# Designing a minibinder for a rhodanese domain-containing protein

Target, from Candidatus Cloacimonadota: MDREGIINNFTPNEINDYIQTNHNIKDYMIIDLRSPANCRKNRLSNALNINYNDENFEIELEKLDKNRVYLIYCSWDAKSDIASEMMADLGFAKIIRMIGGISAWHKDDFLLEHDE

Starting binder: SKKIYRLFISEEVLEKIPGVTEKEIEEAFSFLDEKQVRKFQKGMDALELKNFDEDVKFYQSMQDDFAKAKSAEQIKAIVRKYFKKLGIELPDQ

Predicted structure:
């Protein structure tokens, strides 16, 4: 059950539209929930990496400003779905989850940032 | 309440598994501890690092298998199959 506007599931197209519309407003952050190695290889531009598989994952989430908007994604859907519910339970104000994760983003040929 | 099966089975498939209750699914995963689940997740991360297509194919193959499952025992067998595909040893049980 989605929390009344707290968790919002966007397609890659909707994520891209959101980023383009809000490029001059710094009230949102993008979180890549994948491993550091995967995030370094490719990621959405300006993504912050918080590894879902880290034992300290929830502790790292607690350090975030819960009043900001967070765009979250993983490889597909499993981790981001669980993480969005955890973030809502922790009191985060607004979460936007990318349906299909970075795999869908890549398949739709949207821009990926790479180290090197 | 940790529903670890959500890391393995998509919501779409969970809604379609014929004749298997959520409690039966939870029981099918009860043989796994946190360390084993973490090893599986690291295995999936490694597949993605090699090639986007490989982890997507692996995950989709697992979903296709789960969608055909008709019992907790079949769910457990599928879980063991995919652990083995990642080279992760599980105790005999």
């Amino acid at each position: 059950m989605d929390r009344e506007g707290i968790i919002n599931n966007f397609t890659p197209n909707e994520i891209n539209d959101y980023i383009q519309t809000n490029h001059n407003i710094k009230d949102y952050m993008i979180i890549d929930l994948r491993s550091p190695a995967n995030c370094r290889k490719n990621r959405l531009s300006n993504a912050l990496n918080i590894n879902y598989n880290d034992e300290n994952f929830e502790i790292e989430l607690e350090k975030l400003d819960k009043n900001r908007v967070y765009l979250i994604y993983c490889s597909w859907d499993a981790k981001s779905d669980i993480a969005s519910e955890m973030m809502a339970d922790l009191g985060f104000a607004k979460i936007i989850r990318m349906i299909g994760g970075i795999s869908a983003w890549h398949k739709d040929d949207f821009l990926l940032e790479h180290d090197e | 309440s940790k529903k670890i099966y959500r890391l393995f089975i998509s919501e779409e498939v969970l809604e379609k598994i014929p004749g298997v209750t959520e409690k039966e699914i939870e029981e099918a995963f009860s043989f796994l501890d946190e360390k084993q689940v973490r090893k599986f997740q690291k295995g999936m991360d490694a597949l993605e690092l090699k090639n986007f297509d490989e982890d997507v194919k692996f995950y989709q193959s697992m979903q296709d298998d789960f969608a055909k499952a008709k019992s907790a025992e079949q769910i457990k067998a599928i879980v063991r199959k995919y652990f083995k595909k990642l080279g992760i040893e599980l105790p005999d049980q």

Every structure here is modelled, and every verdict on binding is a prediction drawn from those models, not a measurement.

## Binder helices 4 and 5

In the starting binder, our first template, Asp45 touches target Ser35, hydrogen-bonds to Asn38 and forms a salt bridge with Lys79, while binder Tyr59 rests on target Trp76. How would you characterise the predicted effect of p.Asp45Leu + p.Tyr59Val? Very unfavourable, and the template stays. No reliable complex emerges, so the lost charge and the lost ring are both suspects.

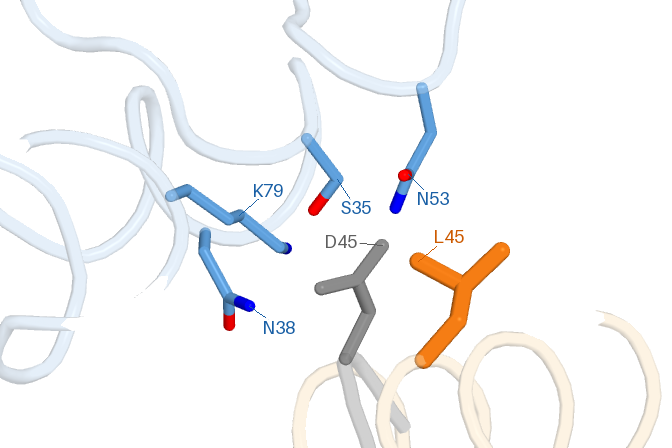
The site of p.Asp45Leu by target Ser35, Asn38, Asn53 and Lys79, with the old side chain gray, the new one orange and target residues blue. Each close-up shows one of several predicted models, with close polar atoms joined by dashes; the description keeps to bonds found in a majority of the models.

Binder Leu49 lies against target Ala37, Asn38 and Lys41, and binder Val56 against Trp76. Does p.Leu49Asn + p.Val56Asp make a better or worse predicted binder? A better one, which becomes the template. Asn49 hydrogen-bonds to target Asn38 and the Ala37 backbone, and Asp56 gains a salt bridge to target Lys107. Polar side chains seem to suit these polar neighbours.

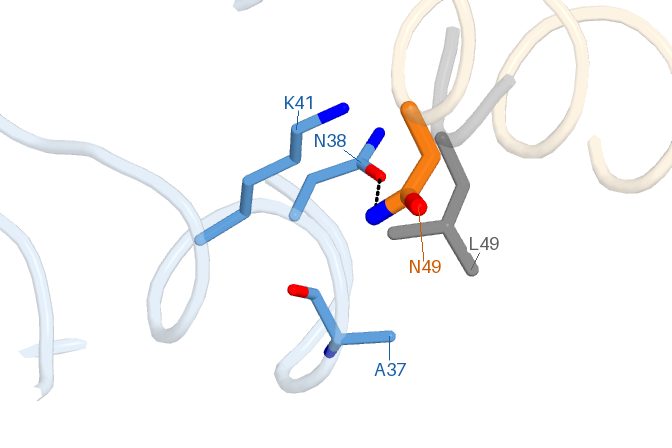
p.Leu49Asn beside target Ala37, Asn38 and Lys41.

Binder Leu47 has no lasting target contact, and binder Asp55 now hydrogen-bonds to target Trp76. Is predicted binding stronger or weaker with p.Leu47Ile + p.Asp55Ala? Much stronger, and both are carried forward. Ile47 stays out of contact, but Ala55 and binder Met44 settle against Trp76, and Asp56 hydrogen-bonds to target Trp76 and Ser103. A small nonpolar residue may let the ring nestle in, though the two substitutions are not separated.

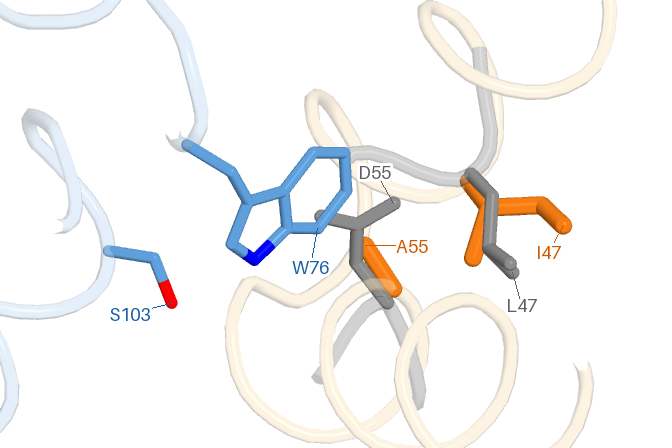
p.Leu47Ile + p.Asp55Ala, with target Trp76 and Ser103.

## Helix 5 and the flanking contacts

Binder Glu11, in helix 2, grazes target Asp81, and Tyr59 still rests on Trp76. What is the expected effect of p.Glu11Asp + p.Tyr59His? Neutral, so the template stands. Asp11 sits near the like charge of Asp81, while His59 keeps a ring against Trp76, apparently an adequate substitute.

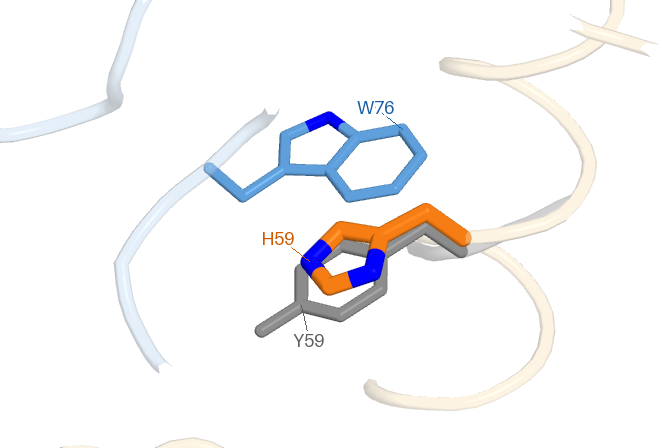
p.Tyr59His beside target Trp76.

Binder Arg38 touches target Asn53 and hydrogen-bonds to its backbone, while binder Phe52 contacts target Asn42, Ile102 and His106. Would you expect a better or worse binder from p.Arg38Gln + p.Phe52Tyr? Neither; the prediction is comparable and the template is kept. Gln38 loses contact, while Tyr52 retains the packing and hydrogen-bonds to target Arg34 and Asn42. These changes may cancel, or both may matter little.

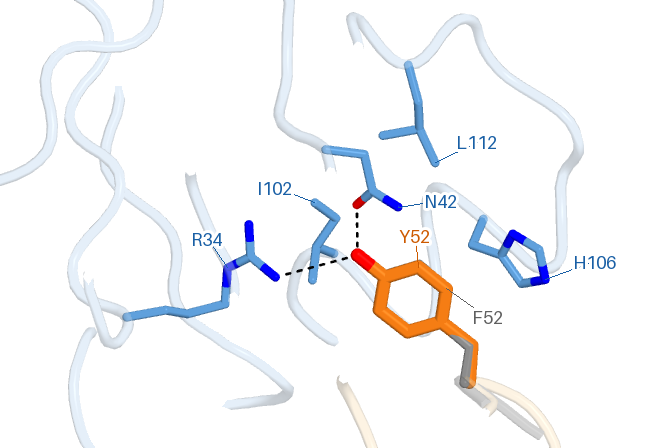
p.Phe52Tyr among target Arg34, Asn42, Ile102, His106 and Leu112.

Binder Arg6, in helix 1, touches target Ile82 and pairs with Glu85; binder Asp56 engages Trp76, Ser103 and Lys107. Which word fits the modelled binding of p.Arg6Val + p.Asp56Lys, stronger or weaker? Weaker by far, and the mutant is dropped. Val6 only skims target Ala78, and Lys56 merely leans on Trp76. Both salt bridges disappear, and a positive charge probably sits poorly near Lys107.

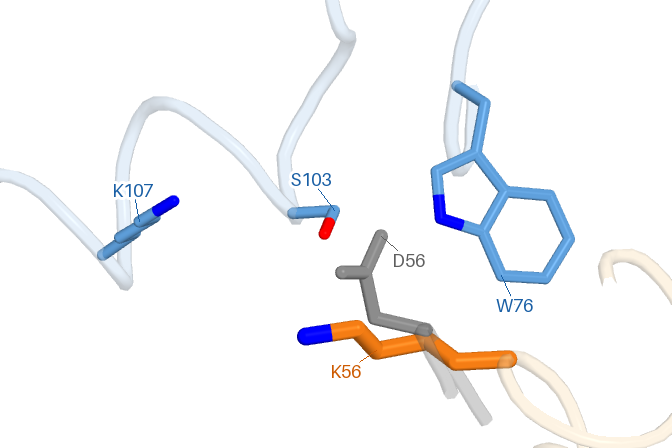
p.Asp56Lys with target Trp76, Ser103 and Lys107.

Binder Asp56 bonds to target Trp76, Ser103 and Lys107, and Tyr59 also meets Trp76. How does p.Asp56Tyr + p.Tyr59Trp affect predicted binding? Unfavourably, so neither is kept. Tyr56 touches Trp76 without the polar bonds, and Trp59 hardly reaches target Trp76 or Ala78. Extra aromatic bulk seems a poor replacement for the acid's interactions.

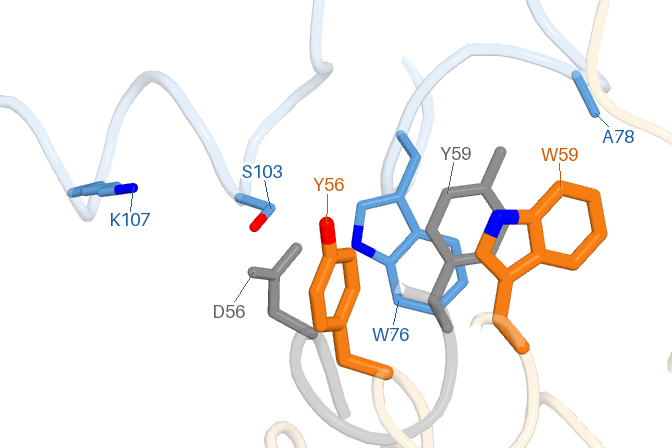
p.Asp56Tyr + p.Tyr59Trp near target Trp76, Ala78, Ser103 and Lys107.

Binder Glu11 lies at the fringe by target Asp81, and Phe52 sits against target Asn42, Ile102 and His106. Is p.Glu11Lys + p.Phe52Met predicted to be a better or worse binder? Better, and it becomes the template. Met52 keeps Ile102 and His106, and binder Asp53 gains a hydrogen bond to His106. Lys11 only brushes target Asp81 and Glu85, but its charge complements theirs. Either that charge or methionine's flexibility could be helping.

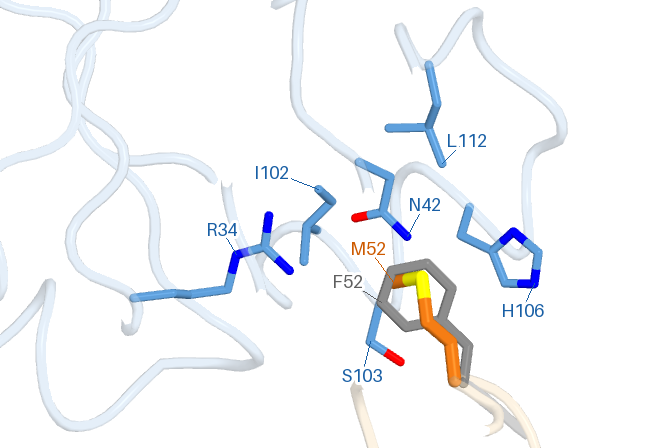
p.Phe52Met among target Arg34, Asn42, Ile102, Ser103, His106 and Leu112.

## Helix 4 opposite target Arg34 and Asn38

Binder Asp45 has a backbone hydrogen bond with target Asn38, and binder Glu48 forms a salt bridge with Arg34 and a hydrogen bond with Ser75. Is p.Asp45His + p.Glu48Lys expected to bind more strongly or more weakly? Far more weakly, and it is discarded. The model finds no convincing arrangement, plausibly because both acids are gone and Lys48 would face a positive arginine.

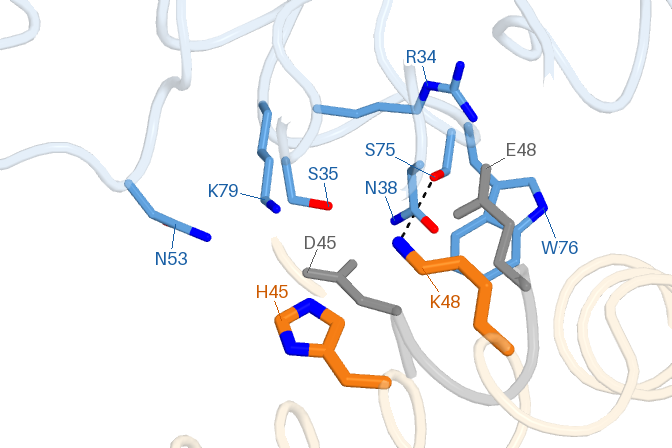
p.Asp45His + p.Glu48Lys with target Arg34, Ser35, Asn38, Ser75 and Lys79.

Binder Asp45 meets target Asn38, and Ala55 lies against target Trp76. How would you describe the computed effect of p.Asp45Pro + p.Ala55Leu? Strongly unfavourable, with no dependable pose, and the template holds. Proline may distort helix 4, and leucine may crowd Trp76.

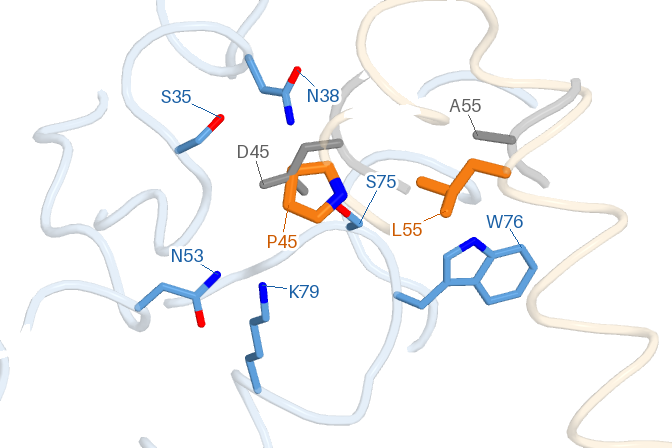
p.Asp45Pro + p.Ala55Leu near target Ser35, Asn38, Trp76 and Lys79.

Binder Gln41 hydrogen-bonds to target Asn53, and Glu48 to Ser75 alongside its Arg34 salt bridge. Does p.Gln41Lys + p.Glu48Thr give a better or worse binder in the model? A much worse one, which is set aside. Its placement is too uncertain to read contacts from, but short, neutral threonine is unlikely to replace glutamate opposite Arg34.

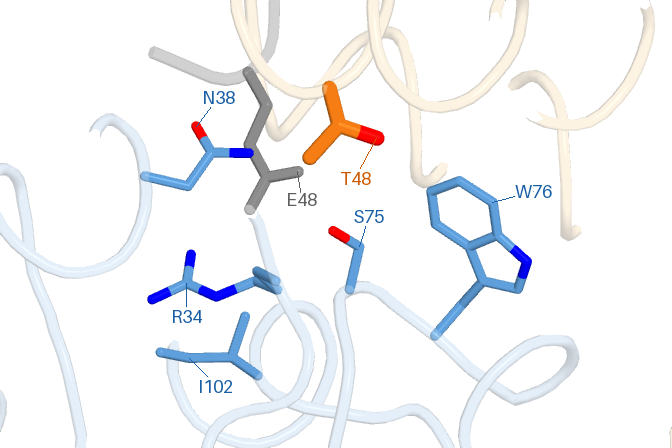
p.Glu48Thr with target Arg34, Asn38, Ser75, Trp76 and Ile102.

## Around target His106

Binder Met52 covers target Ile102 and His106, while Gln41 bonds to target Asn53. Stronger or weaker: what is predicted for p.Gln41Leu + p.Met52Leu? Weaker, so the template remains. Leu41 cannot make the side-chain hydrogen bond, and Leu52 touches only His106, perhaps lacking the reach for Ile102.

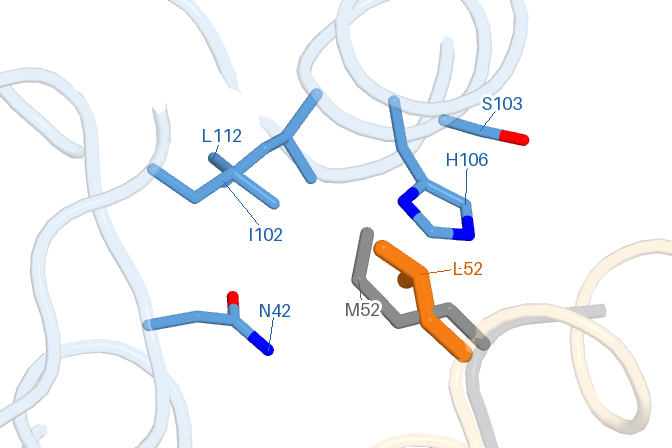
p.Met52Leu among target Asn42, Ile102, Ser103, His106 and Leu112.

Binder Asp53 hydrogen-bonds to target His106, and Tyr59 lies on Trp76. What does p.Asp53Asn + p.Tyr59Asp do to modelled binding? Binding suffers, and neither is adopted. Asn53 of the binder scarcely meets His106, while Asp59 still touches Trp76. The lost bond may matter, as may trading a broad ring for a small acid.

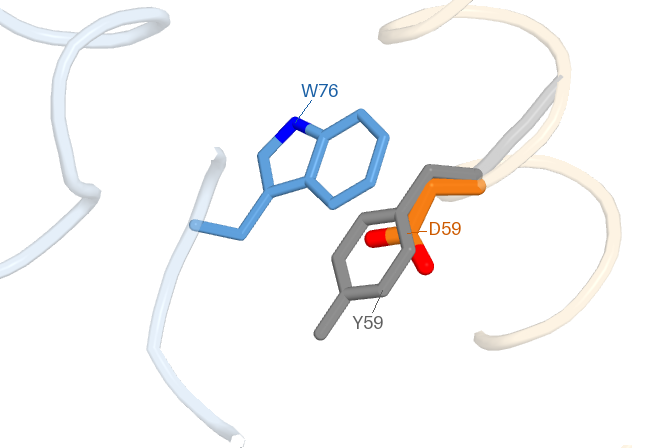
p.Tyr59Asp beside target Trp76.

Binder Met52 and Asp53 both engage target His106, with Met52 also reaching Ile102. Is the predicted binder better or worse after p.Met52Val + p.Asp53Ala? Considerably worse, and the template is retained. Val52 only grazes His106 and Ala53 makes no stable contact, so shortening both probably leaves this patch uncovered.

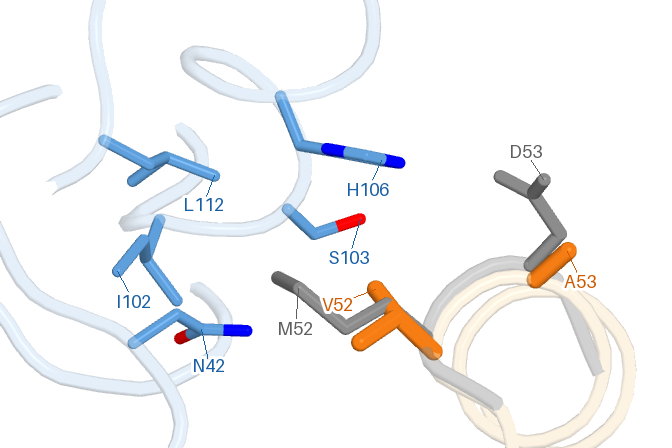
p.Met52Val + p.Asp53Ala with target Asn42, Ile102, Ser103, His106 and Leu112.

## Around target Asn38, Ser75 and Trp76

Binder Asp45 contacts target Asn38, and Glu48 holds target Arg34 and Ser75. Should p.Asp45Asn + p.Glu48Leu be predicted stronger or weaker? Much weaker, and it goes no further. Asn45 skims Ser75 and Trp76, Leu48 lies on Trp76, and the binder loses its contacts with target Asn53. Nonpolar contact apparently cannot make up for the missing acids.

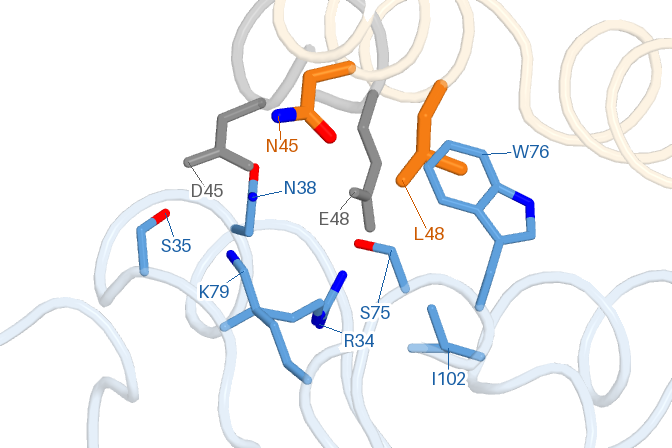
p.Asp45Asn + p.Glu48Leu near target Arg34, Asn38, Ser75, Trp76 and Lys79.

Binder Asn49 hydrogen-bonds to target Ala37, Asn38 and Lys41, and Tyr59 touches Trp76. How would you characterise p.Asn49Gln + p.Tyr59Arg? Predicted binding is essentially unaltered, as is the template. Gln49 keeps only the backbone bond with Lys41, and Arg59 lies against Trp76. Binder Met44 and Ala55 leave that ring as Ser10 and Gln63 reach it, which may compensate.

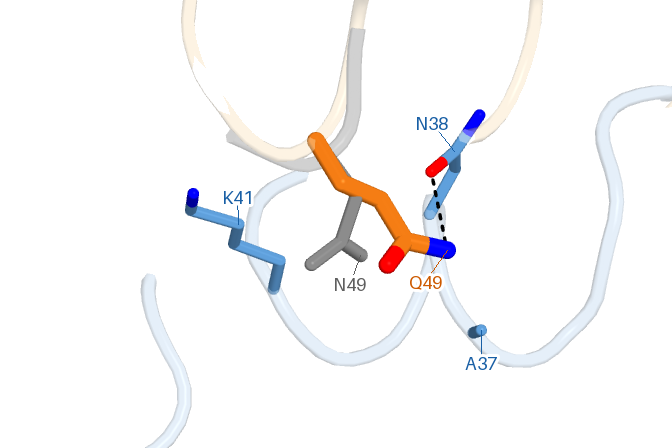
p.Asn49Gln beside target Ala37, Asn38 and Lys41.

Binder Glu48 pairs with target Arg34 and bonds to Ser75, while Ala55 meets Trp76. Does the model make p.Glu48Gln + p.Ala55Met a better or worse binder? Far worse, so it is left behind. Gln48 hydrogen-bonds to target Ser75 and Asn38 but has no salt bridge, and Met55 still touches Trp76. Since glutamine keeps glutamate's shape, this suggests the charge matters, although bulk at 55 may contribute.

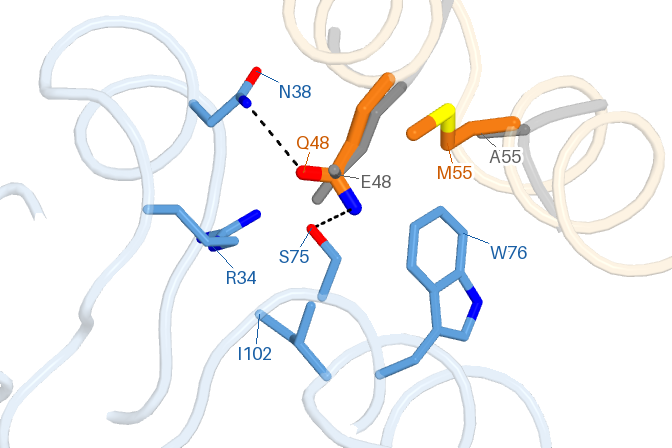
p.Glu48Gln + p.Ala55Met with target Arg34, Asn38, Ser75, Trp76 and Ile102.

Binder Gln41 bonds to target Asn53, and Glu48 to Arg34 and Ser75. Is computed binding stronger or weaker for p.Gln41Ala + p.Glu48Lys? Weaker by a wide margin, and the template stays. No trustworthy complex forms. Repulsion between Lys48 and Arg34 is a likely cause, possibly compounded by losing the glutamine.

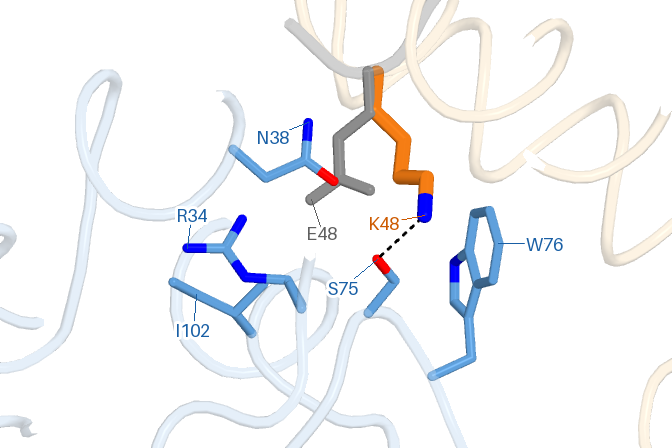
p.Glu48Lys with target Arg34, Asn38, Ser75, Trp76 and Ile102.

Binder Arg38 touches target Asn53, and Asn49 bonds to target Ala37, Asn38 and Lys41. What effect is predicted for p.Arg38Asp + p.Asn49Ile? A neutral one, leaving the template in place. Asp38 loses contact, and Ile49 fits against Ala37 and Asn38. Packing seems able to replace hydrogen bonding here, which hints that Asp56 drove the earlier gain shared with Asn49.

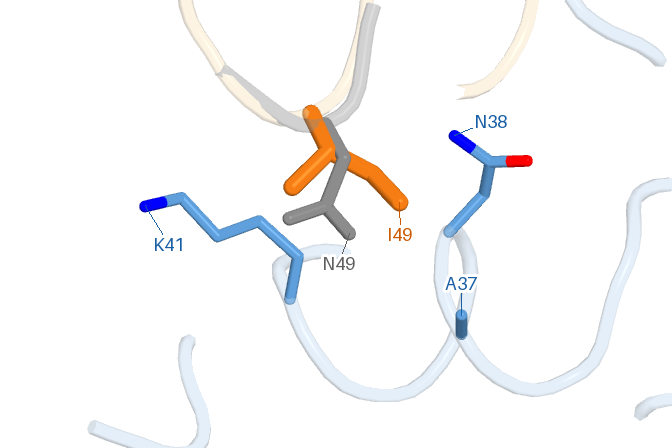
p.Asn49Ile beside target Ala37, Asn38 and Lys41.

## What this target wants

The best design carries p.Glu11Lys + p.Leu47Ile + p.Leu49Asn + p.Phe52Met + p.Asp55Ala + p.Val56Asp. It has a confidently modelled interface and is predicted to bind far better than the start.

Final binder: SKKIYRLFISKEVLEKIPGVTEKEIEEAFSFLDEKQVRKFQKGMDAIENKNMDEADKFYQSMQDDFAKAKSAEQIKAIVRKYFKKLGIELPDQ

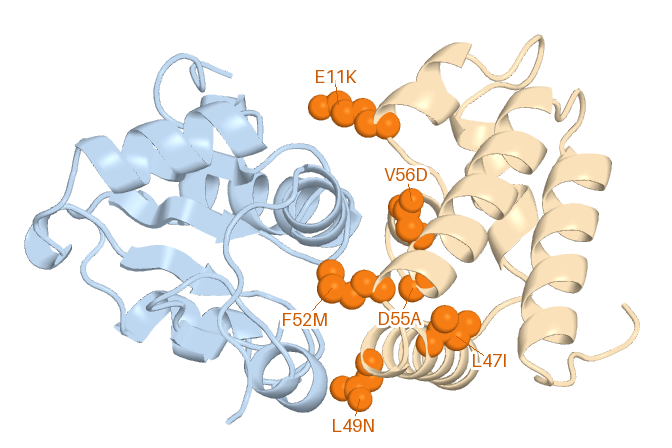
The final complex, with the target pale blue, the binder pale orange and side chains that differ from the start as orange spheres.

Substitutions always come in pairs, so each position's role is an inference. The predictions favour acids on binder helices 4 and 5: Glu48 for target Arg34 and Ser75, Asp45 near target Asn38, and Asp56 for target Trp76, Ser103 and Lys107. Every mutant that replaces one of these fares worse.

They also favour small Ala55 against target Trp76, and methionine or an aromatic ring at binder position 52 to span target Ile102 and His106. Binder Asp53, Gln41 and Arg6 look worth keeping for target His106, Asn53 and Glu85, respectively. Binder positions 38 and 49 appear tolerant, and 59 accepts tyrosine, histidine or arginine.

The predictions argue against lysine at binder position 48 or 56, where it would face a positive target residue, against bulk at 55, and against shorter, branched side chains at 52.